A histidine, set in a loop beside a cluster of arginines, marks the site studied here on the phosphohistidine phosphatase of Orrella marina. The binder was a helical miniprotein of 88 residues. All structures were computed, and every effect on binding reflects a prediction model's judgment of the interface, not a measurement.

Target sequence: MKNQQRPNMKTLWLVRHAQAVPYEDNNQDKDRRLTDLGTEQASKLASFLQDENVKVDLMIVSSATRTQQTANIIQQSTQGVVGSSLVVDDLYLATQDALWEIVTQVDDATESLMIVGHNPGLEMLAVRFLPSLTGLGTGDLVKVRFDCLSWAEAGPDVVTEARHI

Starting binder: DEEYRRRFAFIEAAVKFFRENKNSPLFRKLFSDPNGRIFYDRMERLERAFGTGDFEGIKEEVFGSDNAFEDLRDLIEMLEKELRERRR

Predicted structure:
Amino acid sequence: MKNQQRPNMKTLWLVRHAQAVPYEDNNQDKDRRLTDLGTEQASKLASFLQDENVKVDLMIVSSATRTQQTANIIQQSTQGVVGSSLVVDDLYLATQDALWEIVTQVDDATESLMIVGHNPGLEMLAVRFLPSLTGLGTGDLVKVRFDCLSWAEAGPDVVTEARHI
Amino acid sequence: DEEYRRRFAFIEAAVKFFRENKNSPLFRKLFSDPNGRIFYDRMERLERAFGTGDFEGIKEEVFGSDNAFEDLRDLIEMLEKELRERRR
Repeated sequence: MKNQQRPNMKTLWLVRHAQAVPYEDNNQDKDRRLTDLGTEQASKLASFLQDENVKVDLMIVSSATRTQQTANIIQQSTQGVVGSSLVVDDLYLATQDALWEIVTQVDDATESLMIVGHNPGLEMLAVRFLPSLTGLGTGDLVKVRFDCLSWAEAGPDVVTEARHI
Repeated sequence: DEEYRRRFAFIEAAVKFFRENKNSPLFRKLFSDPNGRIFYDRMERLERAFGTGDFEGIKEEVFGSDNAFEDLRDLIEMLEKELRERRR
């Protein structure tokens, strides 16, 4: 009888929030809400995740209204896709390096992590693993898989798959 | 119209902000890799268009795609946030 070995694999899903209004009445960037098109983009992303039977152990979400609304649509429009969800203020307009620092500190029991965040930090991070990426639009998703046992060991040298969806 | 004027005013302020900060150590670090350079080059094109009165160049950078303004807004907001936090 052989022991079932867990694959040496971590999966990272990078989601740029869906389209948001250019201005909110209170003129606060953090409070900009999704447009009708943005709601539609997030719903399409949710349908894709459901249809592909994606599993996300942890979804971490920037504290901006637009990222939380995107994440809420994903969570509310799927069943069994998102394990837990957490708002992380340090993701708000985070640089590439700040995003990566957060990722590498994620608990290793998390095998599949989703970030709902912002450009340019998200796009710059995604290109590190998918150099062919020409742009990360609102509502876009990038998948990256790493051949490693811990998030601290993740990086370009252990990428096994990277796709812009 | 009023939306066009608001976007134009934001972009004009963003170009001034970029001009004042583009040589700072923070901006150099943020744009040091090839992908950061793409965002830096976009701001330089926009700065040049404003300096020469290239109205069509400005329009292309601001309205040329569905995400053009959103990308500029998020970039400037991130840079302003980073500068504010480093001044602590």

The binder's fifth helix lay across the site, with its acidic side chains facing the target's Arg16, Arg32 and Arg66, near His17. Its first helix met the target's Pro22 and Tyr23, and its third rested on the target's Pro120, Glu123 and Met124.

At each step a script mutated the reference, meaning the best binder so far. A variant became the reference only if it was predicted to bind better, and otherwise its mutations were dropped.

## Step 1: Asn35 and Met78

The first mutations were Asn35 to His and Met78 to Asn. Asn35, in the third helix, had rested on the target's Met124 and Val127, and Met78, in the fifth, on its Leu93, Thr95 and Pro120. Predicted binding with this pair worsened sharply. The variant could not be placed reliably. A short, polar asparagine plausibly suited the largely nonpolar patch poorly, though the histidine may have shared the blame.

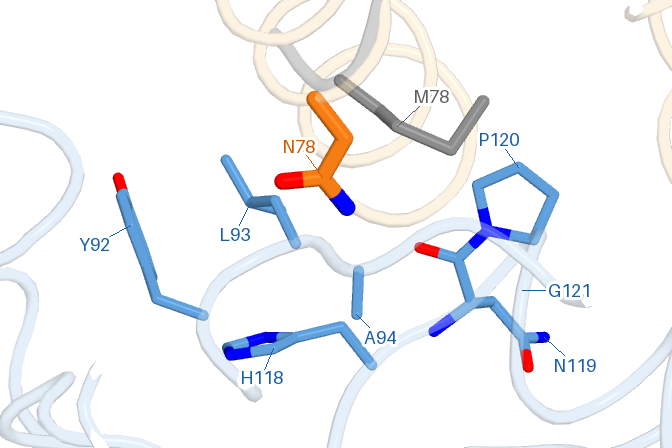
Met78 to Asn, overlaid on the reference pose, with the old side chain gray, the new one orange, and target residues including Leu93 and Pro120 blue. The close-ups each come from a single predicted structure, whose polar contacts are dashed; a bond that most other predictions lack is treated as absent in the text.

## Step 2: Glu70 and Asp74

Two fifth-helix acids traded lengths, Glu70 to Asp and Asp74 to Glu. Glu70 had formed a salt bridge with the target's Arg32. Asp74 had paired with the target's Arg16, Arg32 and Arg66, close to the like charge of its Asp29. What the exchange did to predicted binding was improve it, and the variant became the reference.

Asp70 now bridged the target's Arg16 and Arg32. Glu74 kept Arg16 and Arg66, hydrogen-bonded to the target's His17, His118 and Asn119 backbone, and lay against its Leu93. The extra methylene apparently carried the carboxylate deeper into a pocket suited to an anion such as phosphate.

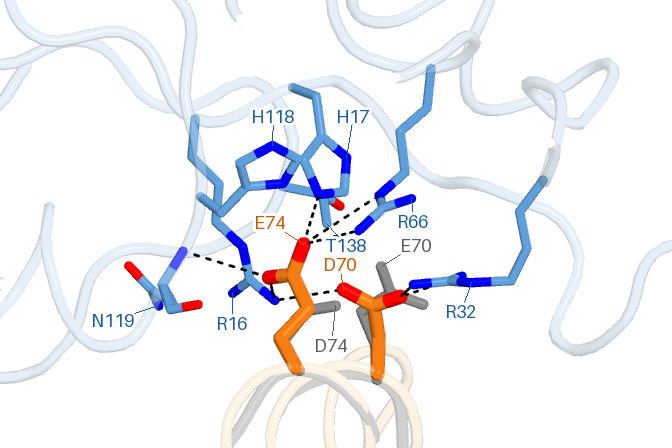
Asp74 to Glu and Glu70 to Asp among the target's Arg16, His17, Arg32, Arg66 and His118.

## Step 3: Arg73 and Glu82

On the same helix came Arg73 to Gln and Glu82 to Asp. Arg73 had hydrogen-bonded to the target's Pro22 backbone, touched its Tyr23 and paired with its Asp29, while sitting near its positive Arg32. Glu82 had touched the target's Thr95. Carrying these mutations, the binder was predicted to be stronger, and both were kept.

Gln73 retained only the backbone bond, and Asp82 made no lasting contact. Elsewhere, binder Asp71 gained a hydrogen bond to the target's Asn119. Relief from repulsion by Arg32 may have outweighed the lost salt bridge, although neither mutation was tried alone.

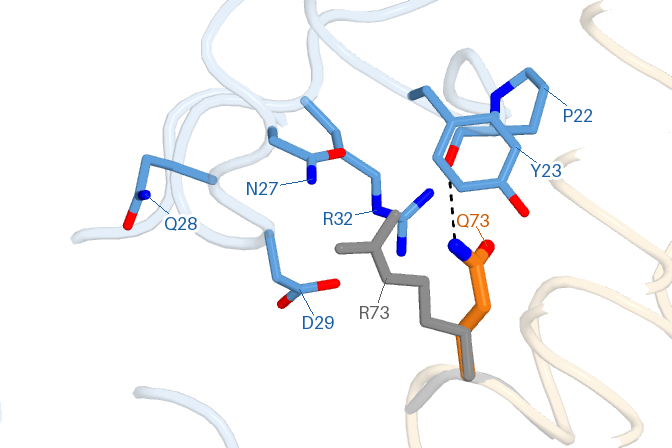
Arg73 to Gln beside the target's Pro22, Tyr23, Asp29 and Arg32.

## Step 4: Glu74 and Leu75

Next were Glu74 to Arg and Leu75 to Met. Glu74 had occupied the histidine pocket, with its neighbor Leu75 against the target's Pro120. Modelled binding with the pair worsened greatly, and no dependable pose emerged. The likeliest cause was a long cation forced among arginines that had been paired with an acid.

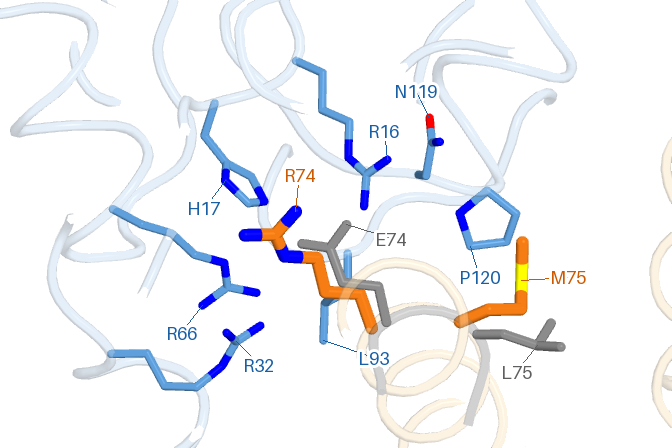
Glu74 to Arg and Leu75 to Met, overlaid on the reference pose, near the target's Arg16, His17, Arg66 and Pro120.

## Step 5: Ile38 and Thr52

The third helix received Ile38 to Arg and Thr52 to Gly. Neither old residue had touched the target consistently. The computed effect was to improve binding, and this variant became the reference.

Arg38 formed a salt bridge with the target's Glu123, and binder Phe39 gained contact with the target's Asn119. Gly52 made no steady contact. The new charge pair was the more evident explanation, though an indirect effect of the glycine could not be excluded.

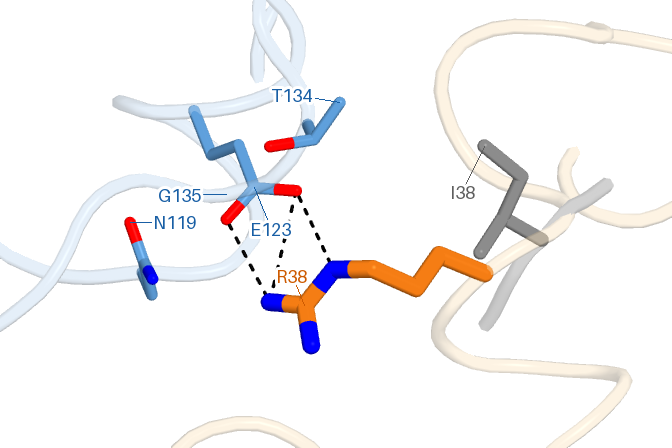
Ile38 to Arg near the target's Asn119 and Glu123.

## Step 6: Arg38 and Lys81

Arg38 to His was paired with Lys81 to Val. Arg38 had bridged to the target's Glu123, and Lys81, in the fifth helix, had lain against its Tyr92. So altered, the binder was predicted to be much weaker. His38 offered Glu123 only a hydrogen bond, and Val81 lost Tyr92. Lost charge and lost reach probably both mattered.

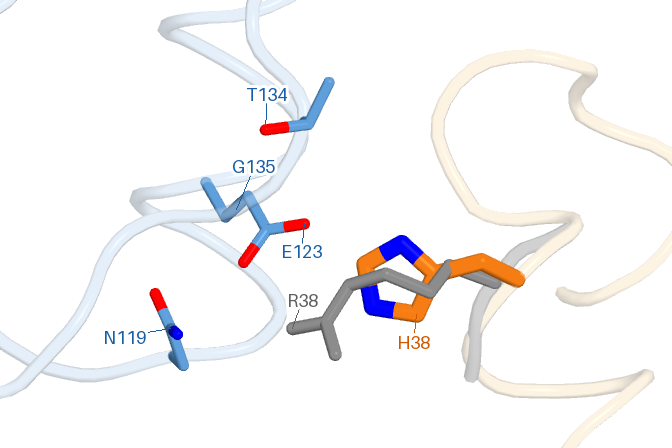
Arg38 to His beside the target's Glu123.

## Step 7: Asn35 and Met78

This step combined Asn35 to Val with Met78 to Phe. The old residues had covered the target's Met124 and Val127, and its Leu93, Thr95 and Pro120, respectively. Predicted binding worsened. Both replacements kept those partners, and Val35 added the target's Glu123, but binder Phe39 slipped off the target's Asn119 and Glu123. The less flexible side chains may have displaced their neighbors.

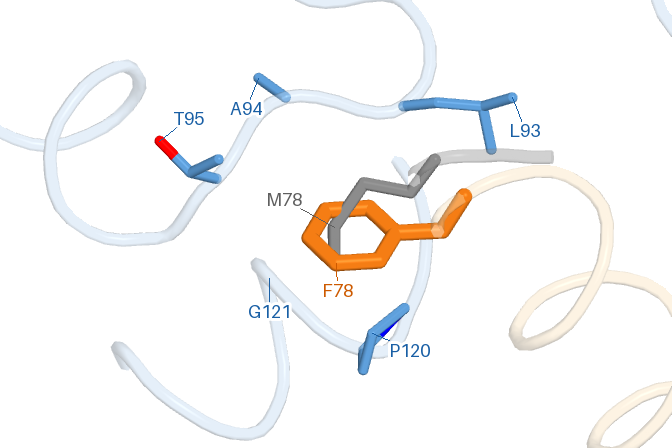
Met78 to Phe against the target's Leu93, Thr95 and Pro120.

## Step 8: Asp33 and Met78

Asp33 to Asn accompanied Met78 to Leu. From a loop, Asp33 had hydrogen-bonded to the target's Gln96 and touched its Met124, while Met78 had spanned its Leu93, Thr95 and Pro120. The variant's effect was to reduce predicted binding substantially. Asn33 lost Gln96, Leu78 lost Thr95, and binder Arg6 and Phe69 left the target's Tyr23. Branched leucine perhaps could not follow the surface as methionine had.

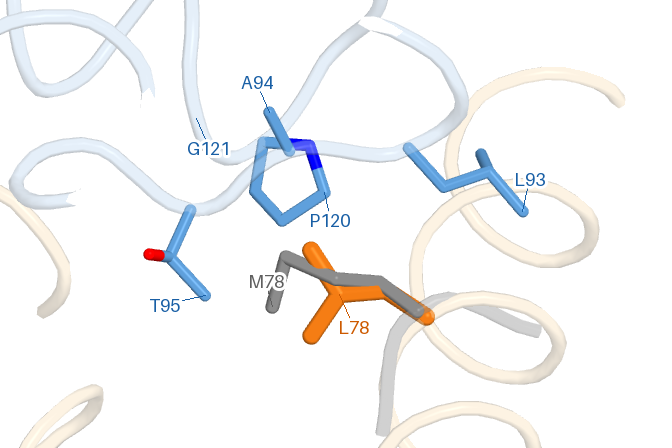
Met78 to Leu with the target's Leu93, Thr95 and Pro120.

## Step 9: Asn67 and Met78

Here the mutations were Asn67 to Lys and Met78 to Phe. Asn67, in a loop, had touched the target's Gly137 and hydrogen-bonded to the side chain and backbone of its Thr138. Met78 had occupied the patch around the target's Leu93. With both, the binder was expected to be far weaker. Phe78 again kept methionine's partners, but Lys67 retained only Gly137. Lysine probably could not reproduce the short amide's bonds to Thr138.

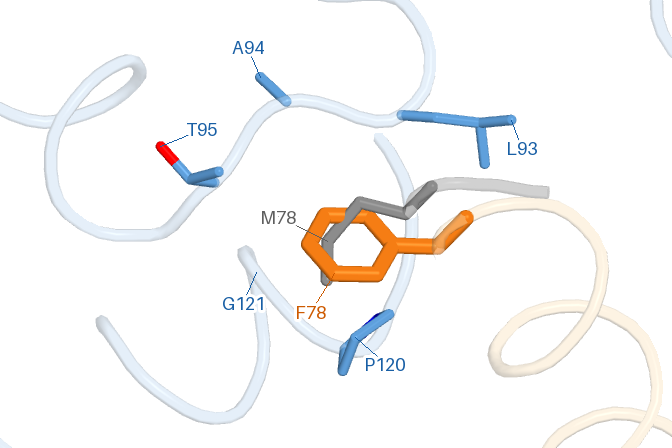
Met78 to Phe over the target's Leu93, Thr95 and Pro120.

## Step 10: Glu44 and Asp70

Glu44 to Asp came with Asp70 to Glu. Glu44, in the third helix, had no regular target partner, whereas Asp70 had bridged the target's Arg16 and Arg32. Predicted binding held about level, and the reference stayed. Asp44 remained unengaged, and Glu70 paired only with Arg32. Either acid seemed adequate at position 70, which suggested that Glu74 had supplied most of the gain in step 2.

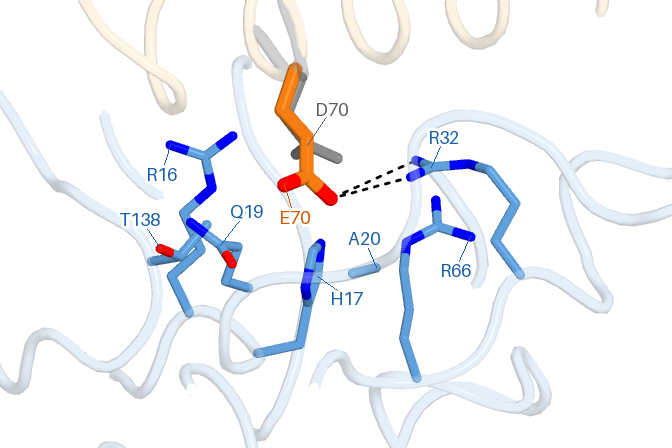
Asp70 to Glu near the target's Arg16 and Arg32.

## Step 11: Arg7 and Asn35

Aromatic rings entered through Arg7 to Phe and Asn35 to Trp. Arg7, in the first helix, had leaned on the target's Pro22, and Asn35 on its Met124 and Val127. What this did to computed binding was reduce it greatly. Phe7 moved to the target's Tyr23, and Trp35 left Val127 while reaching the target's Pro120 and Glu123. Binder Asp33 lost its contacts, suggesting that the added bulk had disturbed the fit.

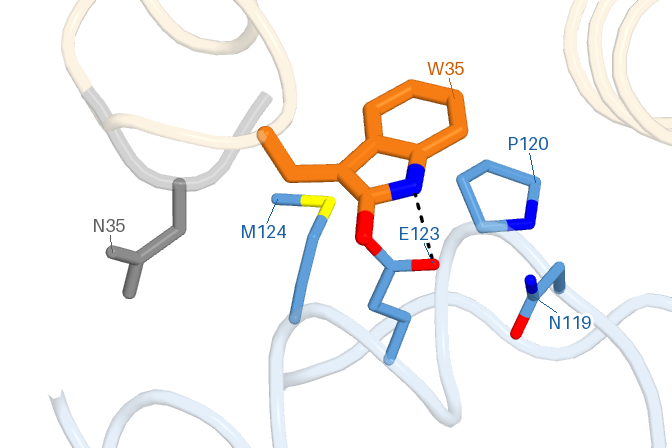
Asn35 to Trp, with the old binder overlaid on the new pose, near the target's Pro120, Glu123 and Met124.

## Step 12: Glu3 and Asn35

Glu3 to Trp joined Asn35 to Trp. Glu3, in the first helix, had touched the target's Pro22, and Asn35 its Met124 and Val127. Carrying two tryptophans, the binder was predicted to be far weaker. Its position on the target was uncertain, so crowding remained only a guess at the cause.

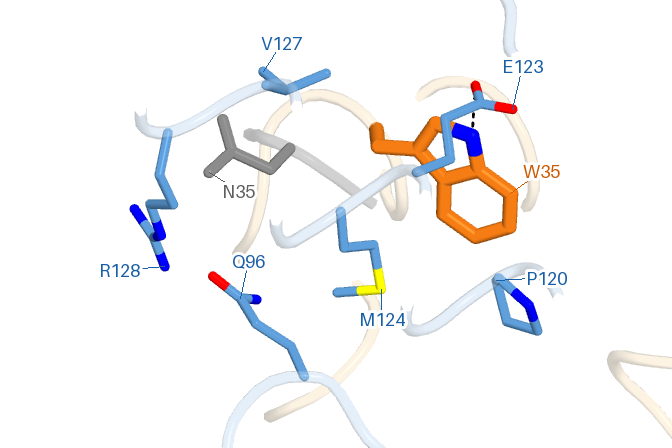
Asn35 to Trp with the target's Glu123, Met124 and Val127.

## Step 13: Phe39 and Met78

Phe39 to Leu was combined with Met78 to Phe. The ring of Phe39, in the third helix, had covered the target's Asn119, Pro120 and Glu123, and Met78 had met Pro120 as well as the target's Leu93 and Thr95. Modelled binding worsened markedly. Phe78 preserved its position's contacts, but Leu39 reached only Pro120. The smaller side chain likely left this surface underfilled.

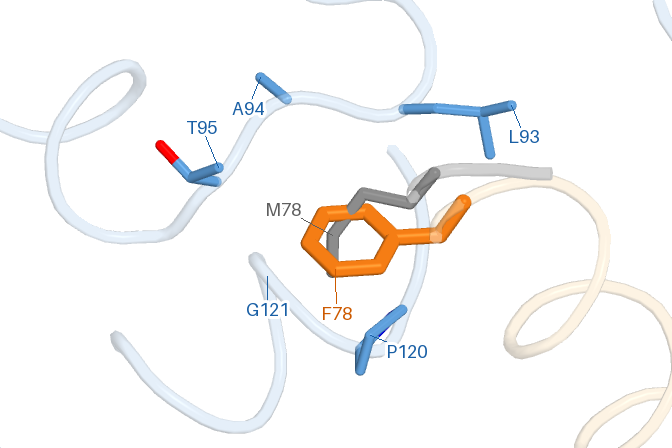
Met78 to Phe beside the target's Leu93, Thr95 and Pro120.

## Step 14: Arg38 and Asp66

The mutations were Arg38 to Tyr and Asp66 to Val. Arg38 had paired with the target's Glu123, and the binder's loop residue Asp66 had grazed the target's Gln19. Their effect was to reduce predicted binding. Val66 settled against Gln19, but Tyr38 hardly reached Glu123. As with histidine, an uncharged ring seemed a poor substitute for arginine.

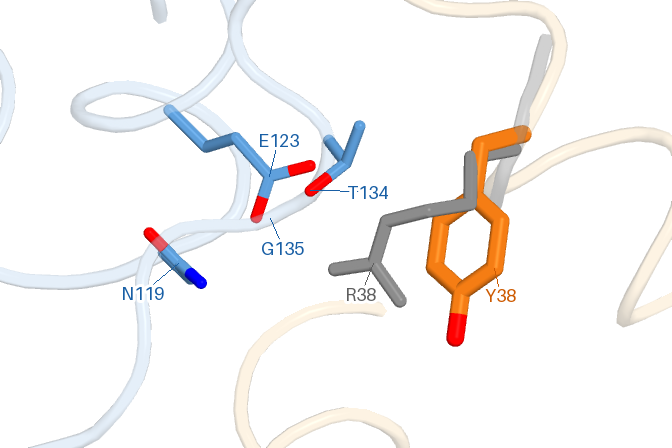
Arg38 to Tyr near the target's Glu123.

## Step 15: Lys29 and Asp71

Lys29 to His went with Asp71 to Tyr. Lys29, in the second helix, had formed a salt bridge with the target's Asp97. Asp71 had paired with the target's Arg16 and hydrogen-bonded to its Asn119. The resulting binder was expected to be much weaker, and no credible placement was found. Both mutations removed a complementary charge, and tyrosine may also have crowded the pocket's edge.

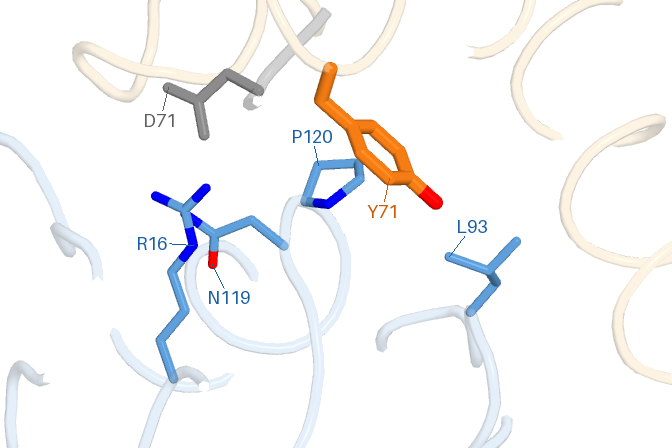
Asp71 to Tyr near the target's Arg16 and Asn119.

## Step 16: Asn35 and Asn67

This step made Asn35 to Leu and Asn67 to Lys. Asn35 had touched the target's Met124 and Val127, and Asn67 its Gly137 and Thr138. Predicted binding with the pair worsened severely. Leu35 traded Val127 for the target's Glu123, and Lys67 formed a salt bridge with that same glutamate but lost Thr138. Binder Arg6 and Arg7 came away from the target's Tyr23 and Pro22. The new bridge apparently could not offset these losses.

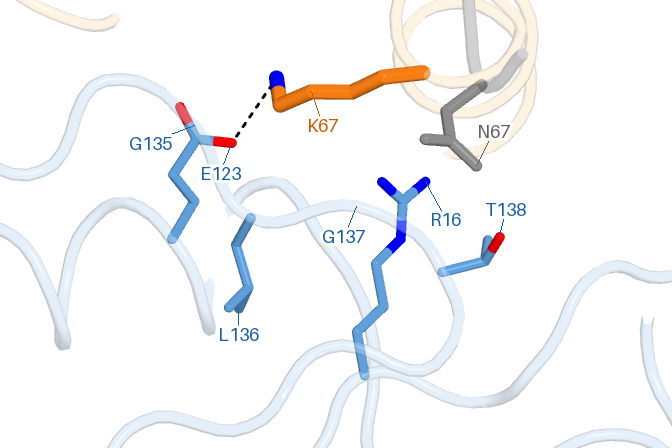
Asn67 to Lys near the target's Glu123, Gly137 and Thr138.

## Step 17: Leu30 and Phe69

Leu30 to Pro was tried with Phe69 to Leu. Leu30, in the second helix, had rested on the target's Met124, and Phe69, in the fifth, on its Pro22 and Tyr23. The computed effect was a large reduction in binding. Leu69 kept both partners, while Pro30 only brushed Met124. Proline lacks the backbone hydrogen a helix needs and may have distorted this one.

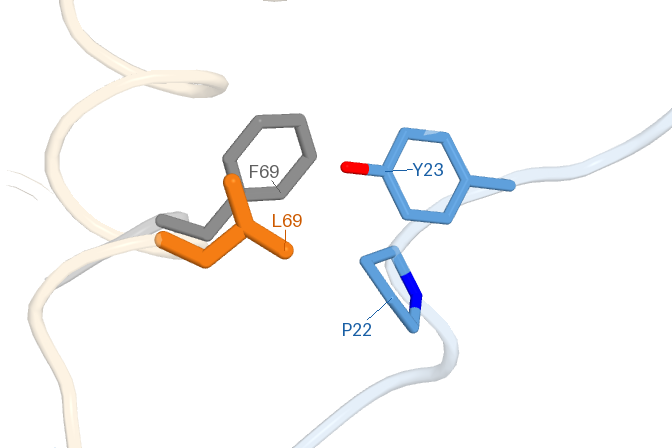
Phe69 to Leu against the target's Pro22 and Tyr23.

## Step 18: Arg7 and Lys81

Arg7 to Leu was paired with Lys81 to Val. The old side chains had lain against the target's Pro22 and Tyr92, respectively. With these mutations, the binder was predicted to be far weaker. Neither replacement held a steady contact, and binder Arg6 lost its backbone hydrogen bond with the target's Tyr23. The long stems of arginine and lysine had probably provided packing that shorter, branched residues could not.

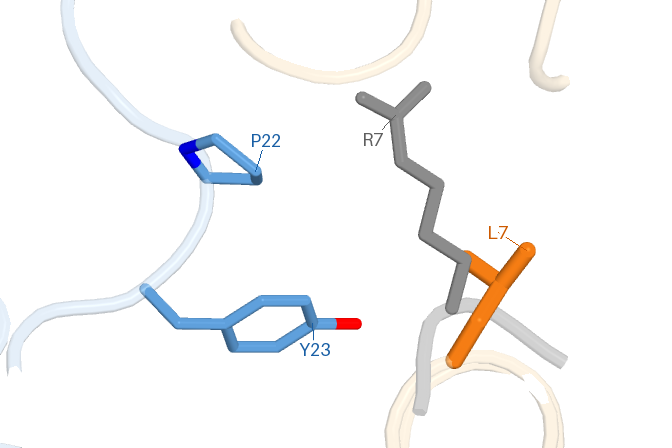
Arg7 to Leu near the target's Pro22 and Tyr23.

## What the target favors

The best design was the reference from step 5, carrying Ile38 to Arg, Thr52 to Gly, Glu70 to Asp, Arg73 to Gln, Asp74 to Glu and Glu82 to Asp. It was predicted to bind far better than the starting binder, with a confidently modelled interface.

Final binder: DEEYRRRFAFIEAAVKFFRENKNSPLFRKLFSDPNGRRFYDRMERLERAFGGGDFEGIKEEVFGSDNAFDDLQELIEMLEKDLRERRR

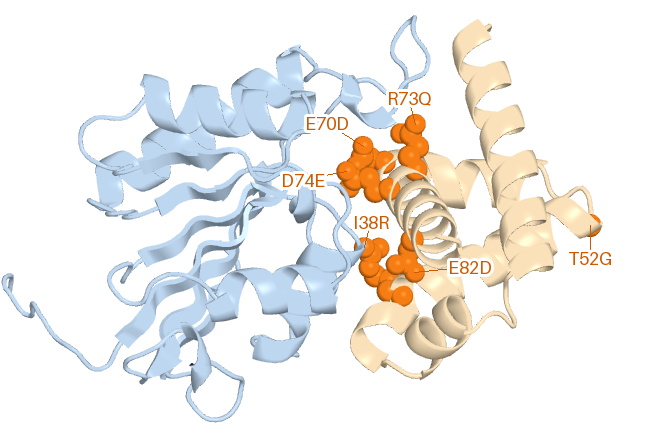
The final complex, with the target pale blue, the binder pale orange, and side chains that differ from the start as orange spheres.

Because mutations came in pairs, preferences at single positions remain inferences. The predictions favored an acidic fifth helix facing the target's arginines, with glutamate at binder position 74 reaching His17 and His118, aspartate at 71 and either acid at 70. Neutral glutamine suited position 73, beside the target's Arg32. Positive charge was favored farther out, with binder Arg38 opposite the target's Glu123 and binder Lys29 opposite its Asp97.

Around this center, the predictions favored fit over added hydrophobicity. That meant flexible methionine at binder position 78, phenylalanine at 39 and 69, compact asparagine at 35 and 67, and long side chains at 7 and 81. They argued against a cation in the histidine pocket, bulky rings at 35 or 71, proline in the second helix, and mutations that loosened the binder's hold on the target's Pro22 and Tyr23.